Student: The target is a bacterial Nudix hydrolase domain-containing protein.

Target sequence: MNHTGTVSVGFHNIGTIDDHLLRYAVICSFHGDKLVCVRHHKRSTWEIPGGRRELGESMDETARRELFEETGAEYFDIQSVCEYHVLMNEQYSFGRIYTSNIQVFGELPVSEIVEVKLFEKLPDFLTYPDIQPKLLEKALSLKASETKSFY

Starting binder: GFSEVKDAAAFAQLVKDNPYSLAFKEFLEEIAAGRAVKGLSRPQKEALAAILFEYLDVLMNGGYPPVPEKDFTPSEKLILAAYKILQAELEKEQ

Modelled complex:
Amino acid sequence: MNHTGTVSVGFHNIGTIDDHLLRYAVICSFHGDKLVCVRHHKRSTWEIPGGRRELGESMDETARRELFEETGAEYFDIQSVCEYHVLMNEQYSFGRIYTSNIQVFGELPVSEIVEVKLFEKLPDFLTYPDIQPKLLEKALSLKASETKSFY
Amino acid sequence: GFSEVKDAAAFAQLVKDNPYSLAFKEFLEEIAAGRAVKGLSRPQKEALAAILFEYLDVLMNGGYPPVPEKDFTPSEKLILAAYKILQAELEKEQ
């Protein structure tokens, strides 16, 4: 009643956010015309592949590692498209958005992810419903070859 | 490296500018093992501990979603381990 937790998301051109602040990679991933989502073994909800940067990694290395670890992607293109922030409780966090066209999936590596699934549209039960639909929308607006609605 | 910068303010700035470098990762590994921490002055330990605490605080209490300790990555576990060693060493110096 006294307050609601609010989350806001903003977008920035590549190179706008200082590299040392970039902590998250999100990889809007596709196989053909379908969106690739993943499910954490402790959850019944879906999410766009991604994760947190490790010490010793560049952001691009983080994105490639997370995509492989969470989907088993073996042959894919990946490119950065923009940077984003999340503002919650007066605290900023920063990430980079990538797109990927996954041509070939291999065996799913052992990780926190238990399932990889292809969707015609963004699924209804999302782990991050306040953030990831906005990230996907922005990524699609910047992807020159994509005209399909995933909403 | 990091241990060669003896001025605490310059040391803190080097850490703030290079948090994802391989050199910093290796330095934190030496801190967490109890080795490199013995070569740091008290002001250096205080500066590093403050930087690591701020990182952990943002991780656990900031952003969306907040990350509980049980969900820390190997790097985040390393940061926490190094922080605990620094605090223990600072406690001994009192």
């Amino acid at each position: 009643m006294n307050h609601t937790g609010t989350v806001s998301v903003g977008f920035h051109n590549i190179g706008t956010i200082d590299d040392h602040l970039l902590r998250y990679a999100v990889i809007c991933s596709f196989h053909g015309d379908k969106l690739v989502c993943v499910r954490h073994h402790k959850r019944s909800t879906w999410e766009i592949p991604g994760g947190r940067r490790e010490l010793g990694e560049s952001m691009d290395e983080t994105a490639r590692r997370e995509l492989f670890e969470e989907t088993g992607a073996e042959y894919f293109d990946i490119q950065s498209v923009c940077e984003y922030h999340v503002l919650m409780n007066e605290q900023y966090s920063f990430g980079r958005i990538y797109t990927s066209n996954i041509q070939v999936f291999g065996e799913l590596p052992v990780s926190e992810i238990v399932e990889v699934k292809l969707f015609e549209k963004l699924p209804d039960f999302l782990t991050y419903p306040d953030i990831q639909p906005k990230l996907l929308e922005k990524a699609l607006s910047l992807k020159a070859s994509e005209t399909k609605s995933f909403y | 490296g990091f241990s060669e910068v003896k001025d605490a303010a310059a040391f803190a700035q080097l850490v703030k500018d290079n948090p994802y470098s391989l050199a910093f990762k290796e330095f934190l590994e030496e801190i967490a093992a109890g080795r490199a921490v013995k070569g740091l002055s008290r002001p250096q330990k205080e500066a590093l501990a403050a930087i690591l605490f701020e990182y952990l605080d943002v991780l656990m209490n900031g952003g969306y979603p907040p990350v509980p300790e049980k969900d820390f990555t190997p790097s985040e576990k390393l940061i926490l381990a190094a922080y605990k060693i620094l605090q223990a060493e600072l406690e001994k110096e009192q």

Tutor: All structures and outcomes here are computed predictions, not laboratory measurements.

Student: The first round gives the binder histidine in place of Tyr64, which touches target Val7, Met88 and Ile131, and proline in place of Glu76, which salt-bridges target Arg52. What happens?

Tutor: It ranks far worse, and the binder cannot be placed reliably. Histidine offers less hydrophobic surface, while proline removes a charge and may strain its helix, so either could be responsible.

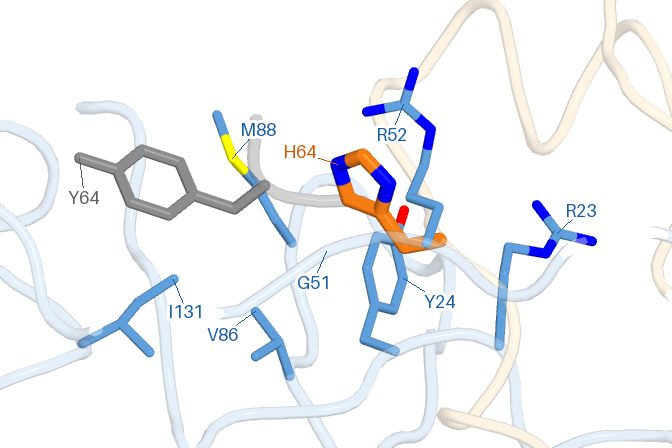
Histidine (orange) in place of binder Tyr64 (gray), overlaid on the starting pose, with target residues including Val86, Met88 and Ile131 (blue). These views use one predicted model apiece and draw its polar contacts as dashes; some don't hold up in repeat predictions, and the text doesn't count them.

Student: What about asparagine in place of Tyr55, which rests against target Arg23, and lysine in place of Ile85, which has no lasting target contact?

Tutor: This outperforms the start in silico and becomes the working design. Binder Asn55 hydrogen-bonds to target Arg23, and binder Leu59 now meets that arginine too. A compact polar partner may suit it, though binder Lys85 could also contribute.

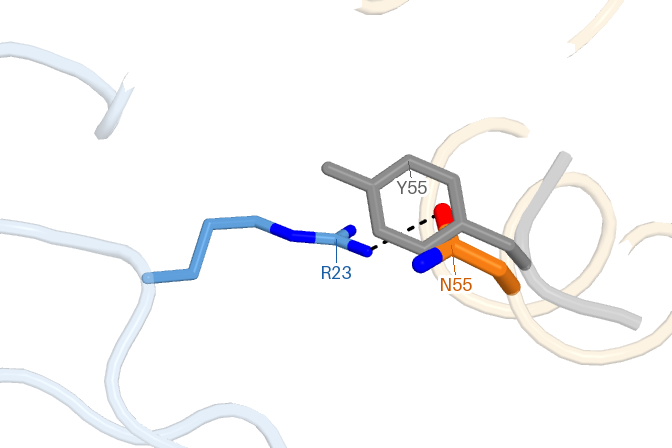
Asparagine in place of binder Tyr55, beside target Arg23.

Student: Next is leucine in place of Lys16, which grazes target His20, and serine in place of Thr73, which touches target Glu54.

Tutor: The ranking hardly moves, so neither is kept. The serine hydrogen-bonds to that glutamate, perhaps an even trade for threonine's packing.

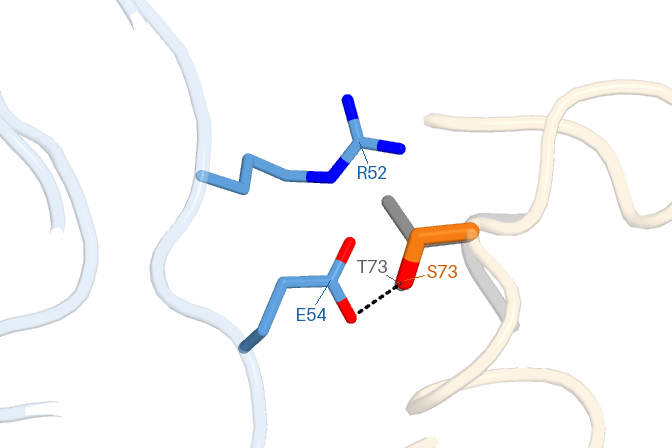
Serine in place of binder Thr73, with target Arg52 and Glu54.

Student: And serine in place of Thr73 again, with isoleucine in place of Val58, which brushes target Gln91 and Tyr92?

Tutor: That pair is expected to hurt. The isoleucine reaches target Ser93, the serine bonds as before, and new backbone hydrogen bonds appear elsewhere. These gains don't explain the decline, but the previous round casts suspicion on isoleucine.

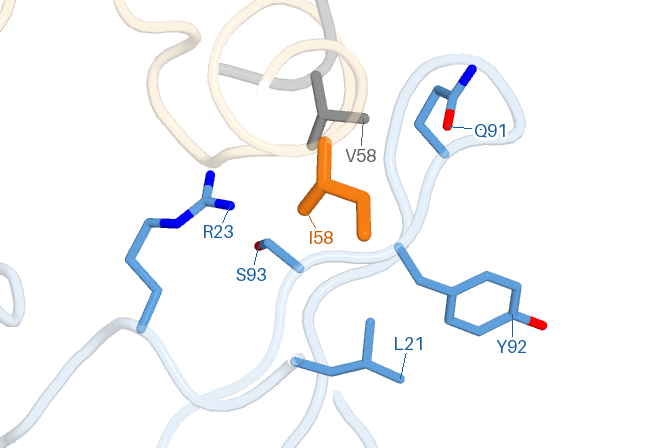
Isoleucine in place of binder Val58, with target Gln91, Tyr92 and Ser93.

Student: How about glutamate in place of Lys16 and isoleucine in place of Leu22? The originals skim target His20 and Gly56, respectively.

Tutor: It ranks about level, and the working design stays. The isoleucine sits more snugly against the glycine, while the glutamate remains peripheral, which may be why reversing the charge is tolerated.

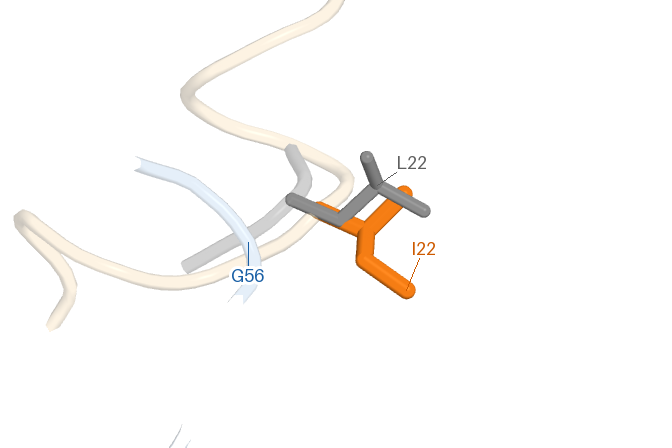
Isoleucine in place of binder Leu22, beside target Gly56.

Student: Then comes asparagine in place of Leu28, which lightly touches target Leu55, and methionine in place of Pro74, which grazes target Glu54.

Tutor: It is far inferior by the score. The asparagine makes no lasting contact and the methionine stays marginal. Such small contact changes explain little; perhaps the binder's own helices suffer.

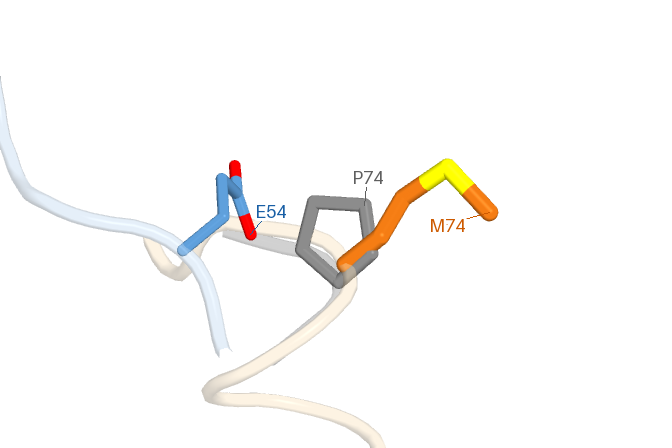
Methionine in place of binder Pro74, beside target Glu54.

Student: What of serine in place of Tyr20 and tryptophan in place of Tyr64, both in loops? The first tyrosine lies against target His20, Arg53 and Leu55 and bonds backbone to backbone with Gly56. The second nestles among target Val7, Val86, Met88, Tyr128 and Ile131.

Tutor: This underperforms badly in silico. The serine touches only target Glu57. The tryptophan leaves target Val7 and Met88 and reaches Val26, Tyr84 and Leu135, while binder Asn55 and Leu59 lose contacts with target Arg23. Removing one ring and enlarging another probably shifts the fit.

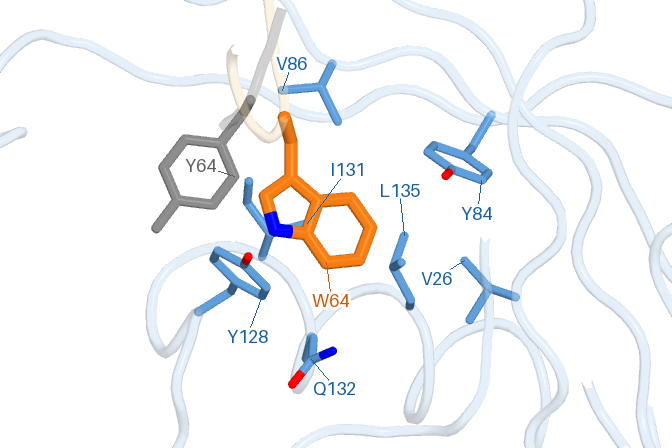
Tryptophan in place of binder Tyr64, with target Val26, Tyr84, Val86, Tyr128 and Ile131.

Student: And serine in place of Asp17, which lacks a steady partner, with valine in place of Ser75, which touches and hydrogen-bonds to target Glu54 and Leu55?

Tutor: These edits are expected to reduce affinity sharply, and no dependable binding arrangement emerges. The missing hydroxyl at binder position 75 is the likelier cause, since valine's side chain cannot hydrogen-bond.

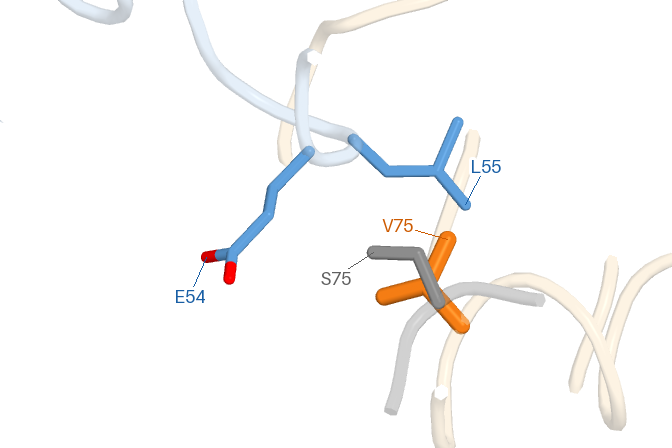
Valine in place of binder Ser75, with target Glu54 and Leu55.

Student: Next is alanine in place of Lys25, which leans on target Leu55, and methionine in place of Leu59, which leans on target Arg23.

Tutor: It ranks much worse. The alanine retains its contact, but the methionine scarcely reaches the arginine. Looser packing there may matter, as may losing lysine's long side chain.

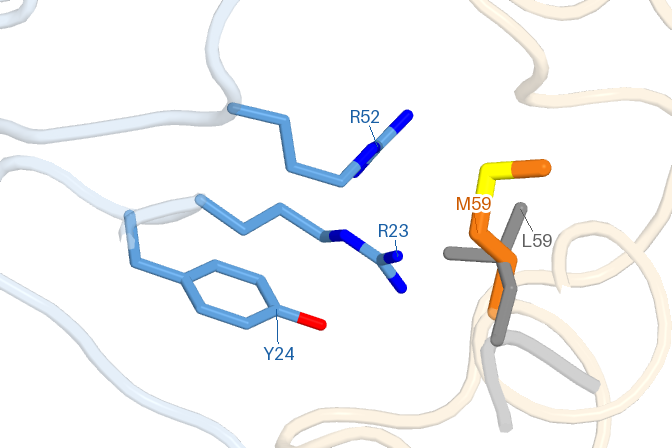
Methionine in place of binder Leu59, with target Arg23, Tyr24 and Arg52.

Student: What about glutamate in place of Asp57 and isoleucine in place of Val58? Both originals brush target Gln91.

Tutor: The pair is inferior by the score. The glutamate has no steady partner, and the isoleucine only grazes that glutamine. Both rounds with this isoleucine fall behind, suggesting that extra bulk fits poorly here, though it never appears alone.

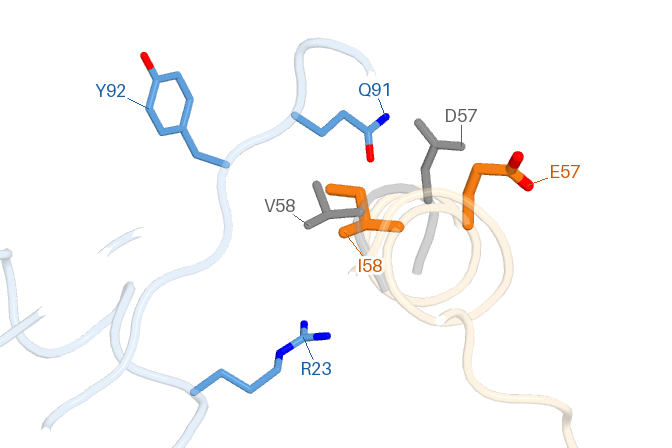
Glutamate in place of binder Asp57 and isoleucine in place of Val58, with target Gln91 and Tyr92.

Student: And phenylalanine in place of Tyr20, whose partners include target Leu55, with aspartate in place of Glu76, which lies along and salt-bridges target Arg52?

Tutor: That underperforms in silico. The phenylalanine trades target Leu55 for Arg23, which loses its contacts with binder Asn55 and Leu59. The aspartate keeps the salt bridge without the packing. Either tyrosine's hydroxyl or glutamate's length may matter.

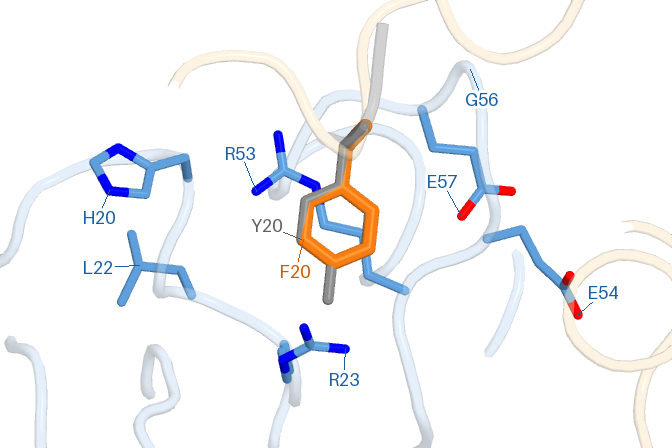
Phenylalanine in place of binder Tyr20, with target His20, Arg23 and Arg53.

Student: Now threonine in place of Asn61, which skims target Asn89, and tyrosine in place of Val67, which touches target Arg52?

Tutor: They are expected to hurt considerably. The tyrosine adds target Tyr24 as a partner, and the threonine grazes target Gln91. The contacts give no clear reason; the ring may crowd its loop, or branched threonine may unsettle its helix.

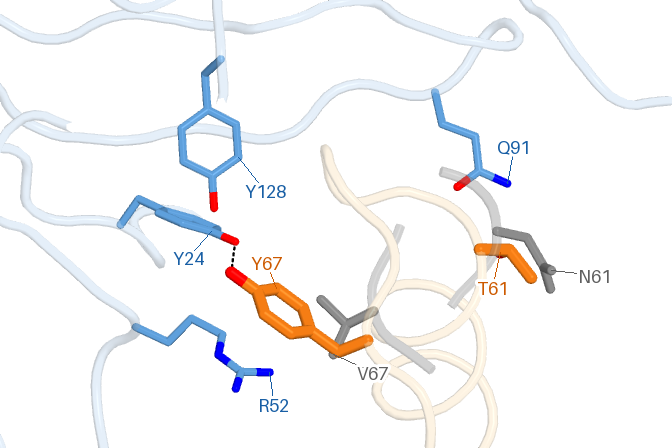
Tyrosine in place of binder Val67 and threonine in place of Asn61, with target Tyr24, Arg52 and Gln91.

Student: How about leucine in place of Tyr20, which meets target His20, Arg53 and Leu55, and phenylalanine in place of Pro65, which rests on target Tyr128?

Tutor: This ranks far worse. The leucine swaps target Leu55 for Arg23, which binder Leu59 releases, while the phenylalanine adds target Thr127. Losing tyrosine's fit or proline's rigidity could outweigh that addition.

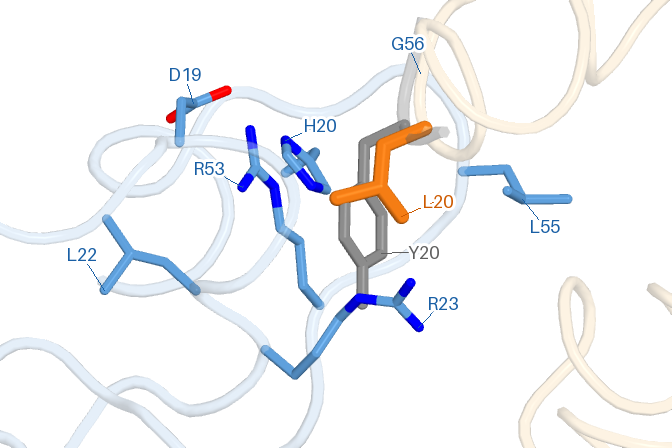
Leucine in place of binder Tyr20, with target His20, Arg23, Arg53 and Leu55.

Student: And leucine in place of Lys16, which grazes target His20, with phenylalanine in place of Pro19, which sits against the same histidine?

Tutor: The result is far superior by the score and becomes the working design. Both new side chains press against target His20, and the phenylalanine also covers target Leu55. Binder Tyr20 and Asn55 gain backbone hydrogen bonds to target Glu57 and Arg23, respectively. The earlier pair containing this leucine changes little, so the ring plausibly matters more, though the two may cooperate.

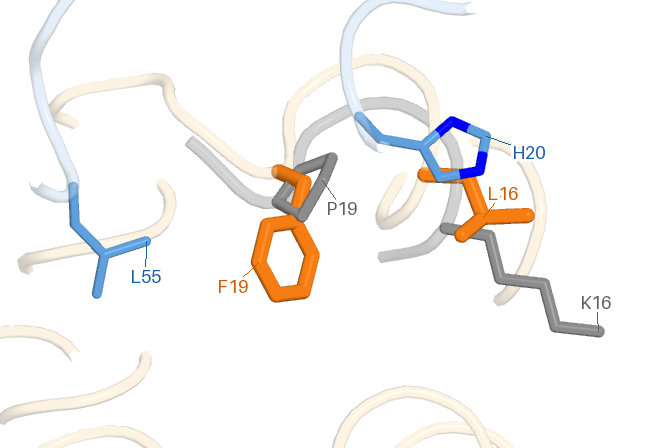
Phenylalanine in place of binder Pro19 and leucine in place of Lys16, with target His20 and Leu55.

Student: What of glutamine in place of Tyr20, now touching target His20, Arg53, Glu54 and Leu55, and aspartate in place of Glu76, the partner of target Arg52?

Tutor: Predicted affinity falls steeply. The glutamine keeps only target Arg53 and the backbone bond to Gly56, and the aspartate again holds just the salt bridge. The drop exceeds that of the earlier phenylalanine and aspartate pair, suggesting that the ring matters, although the working designs differ.

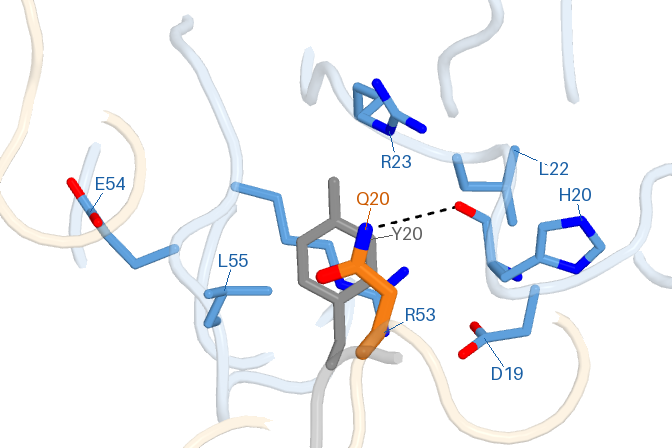
Glutamine in place of binder Tyr20, with target His20, Arg53, Glu54 and Leu55.

Student: Which design is best overall?

Tutor: The one with leucine in place of Lys16, phenylalanine in place of Pro19, asparagine in place of Tyr55 and lysine in place of Ile85. It ranks far better than the start, with a confidently predicted interface.

Final binder: GFSEVKDAAAFAQLVLDNFYSLAFKEFLEEIAAGRAVKGLSRPQKEALAAILFENLDVLMNGGYPPVPEKDFTPSEKLILAAYKKLQAELEKEQ

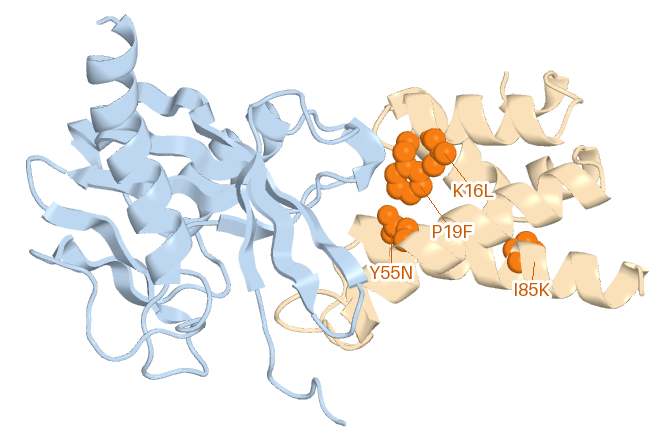
The final complex, with the target pale blue, the binder pale orange and side chains that differ from the start as orange spheres.

Student: So what does this target want from a binder?

Tutor: Because the edits come in pairs, individual roles are inferred. The predictions favor hydrophobic and aromatic cover over target His20 and Leu55, supplied by binder Leu16, Phe19 and Tyr20. Binder Tyr64 fills the patch around target Val7, Met88 and Ile131, with binder Pro65 against target Tyr128.

Charged target residues seem to prefer polar bonding together with packing. Target Arg23 gets this from binder Asn55 and Leu59, target Glu54 from the small binder Ser75, and target Arg52 from binder Glu76 and Val67.

The predictions argue against replacing binder Tyr20 or Tyr64, removing the Ser75 hydroxyl, shortening Glu76, or enlarging Val58 or Val67. They also favor leaving binder Leu28 and Pro74 alone, despite their faint contact with the target.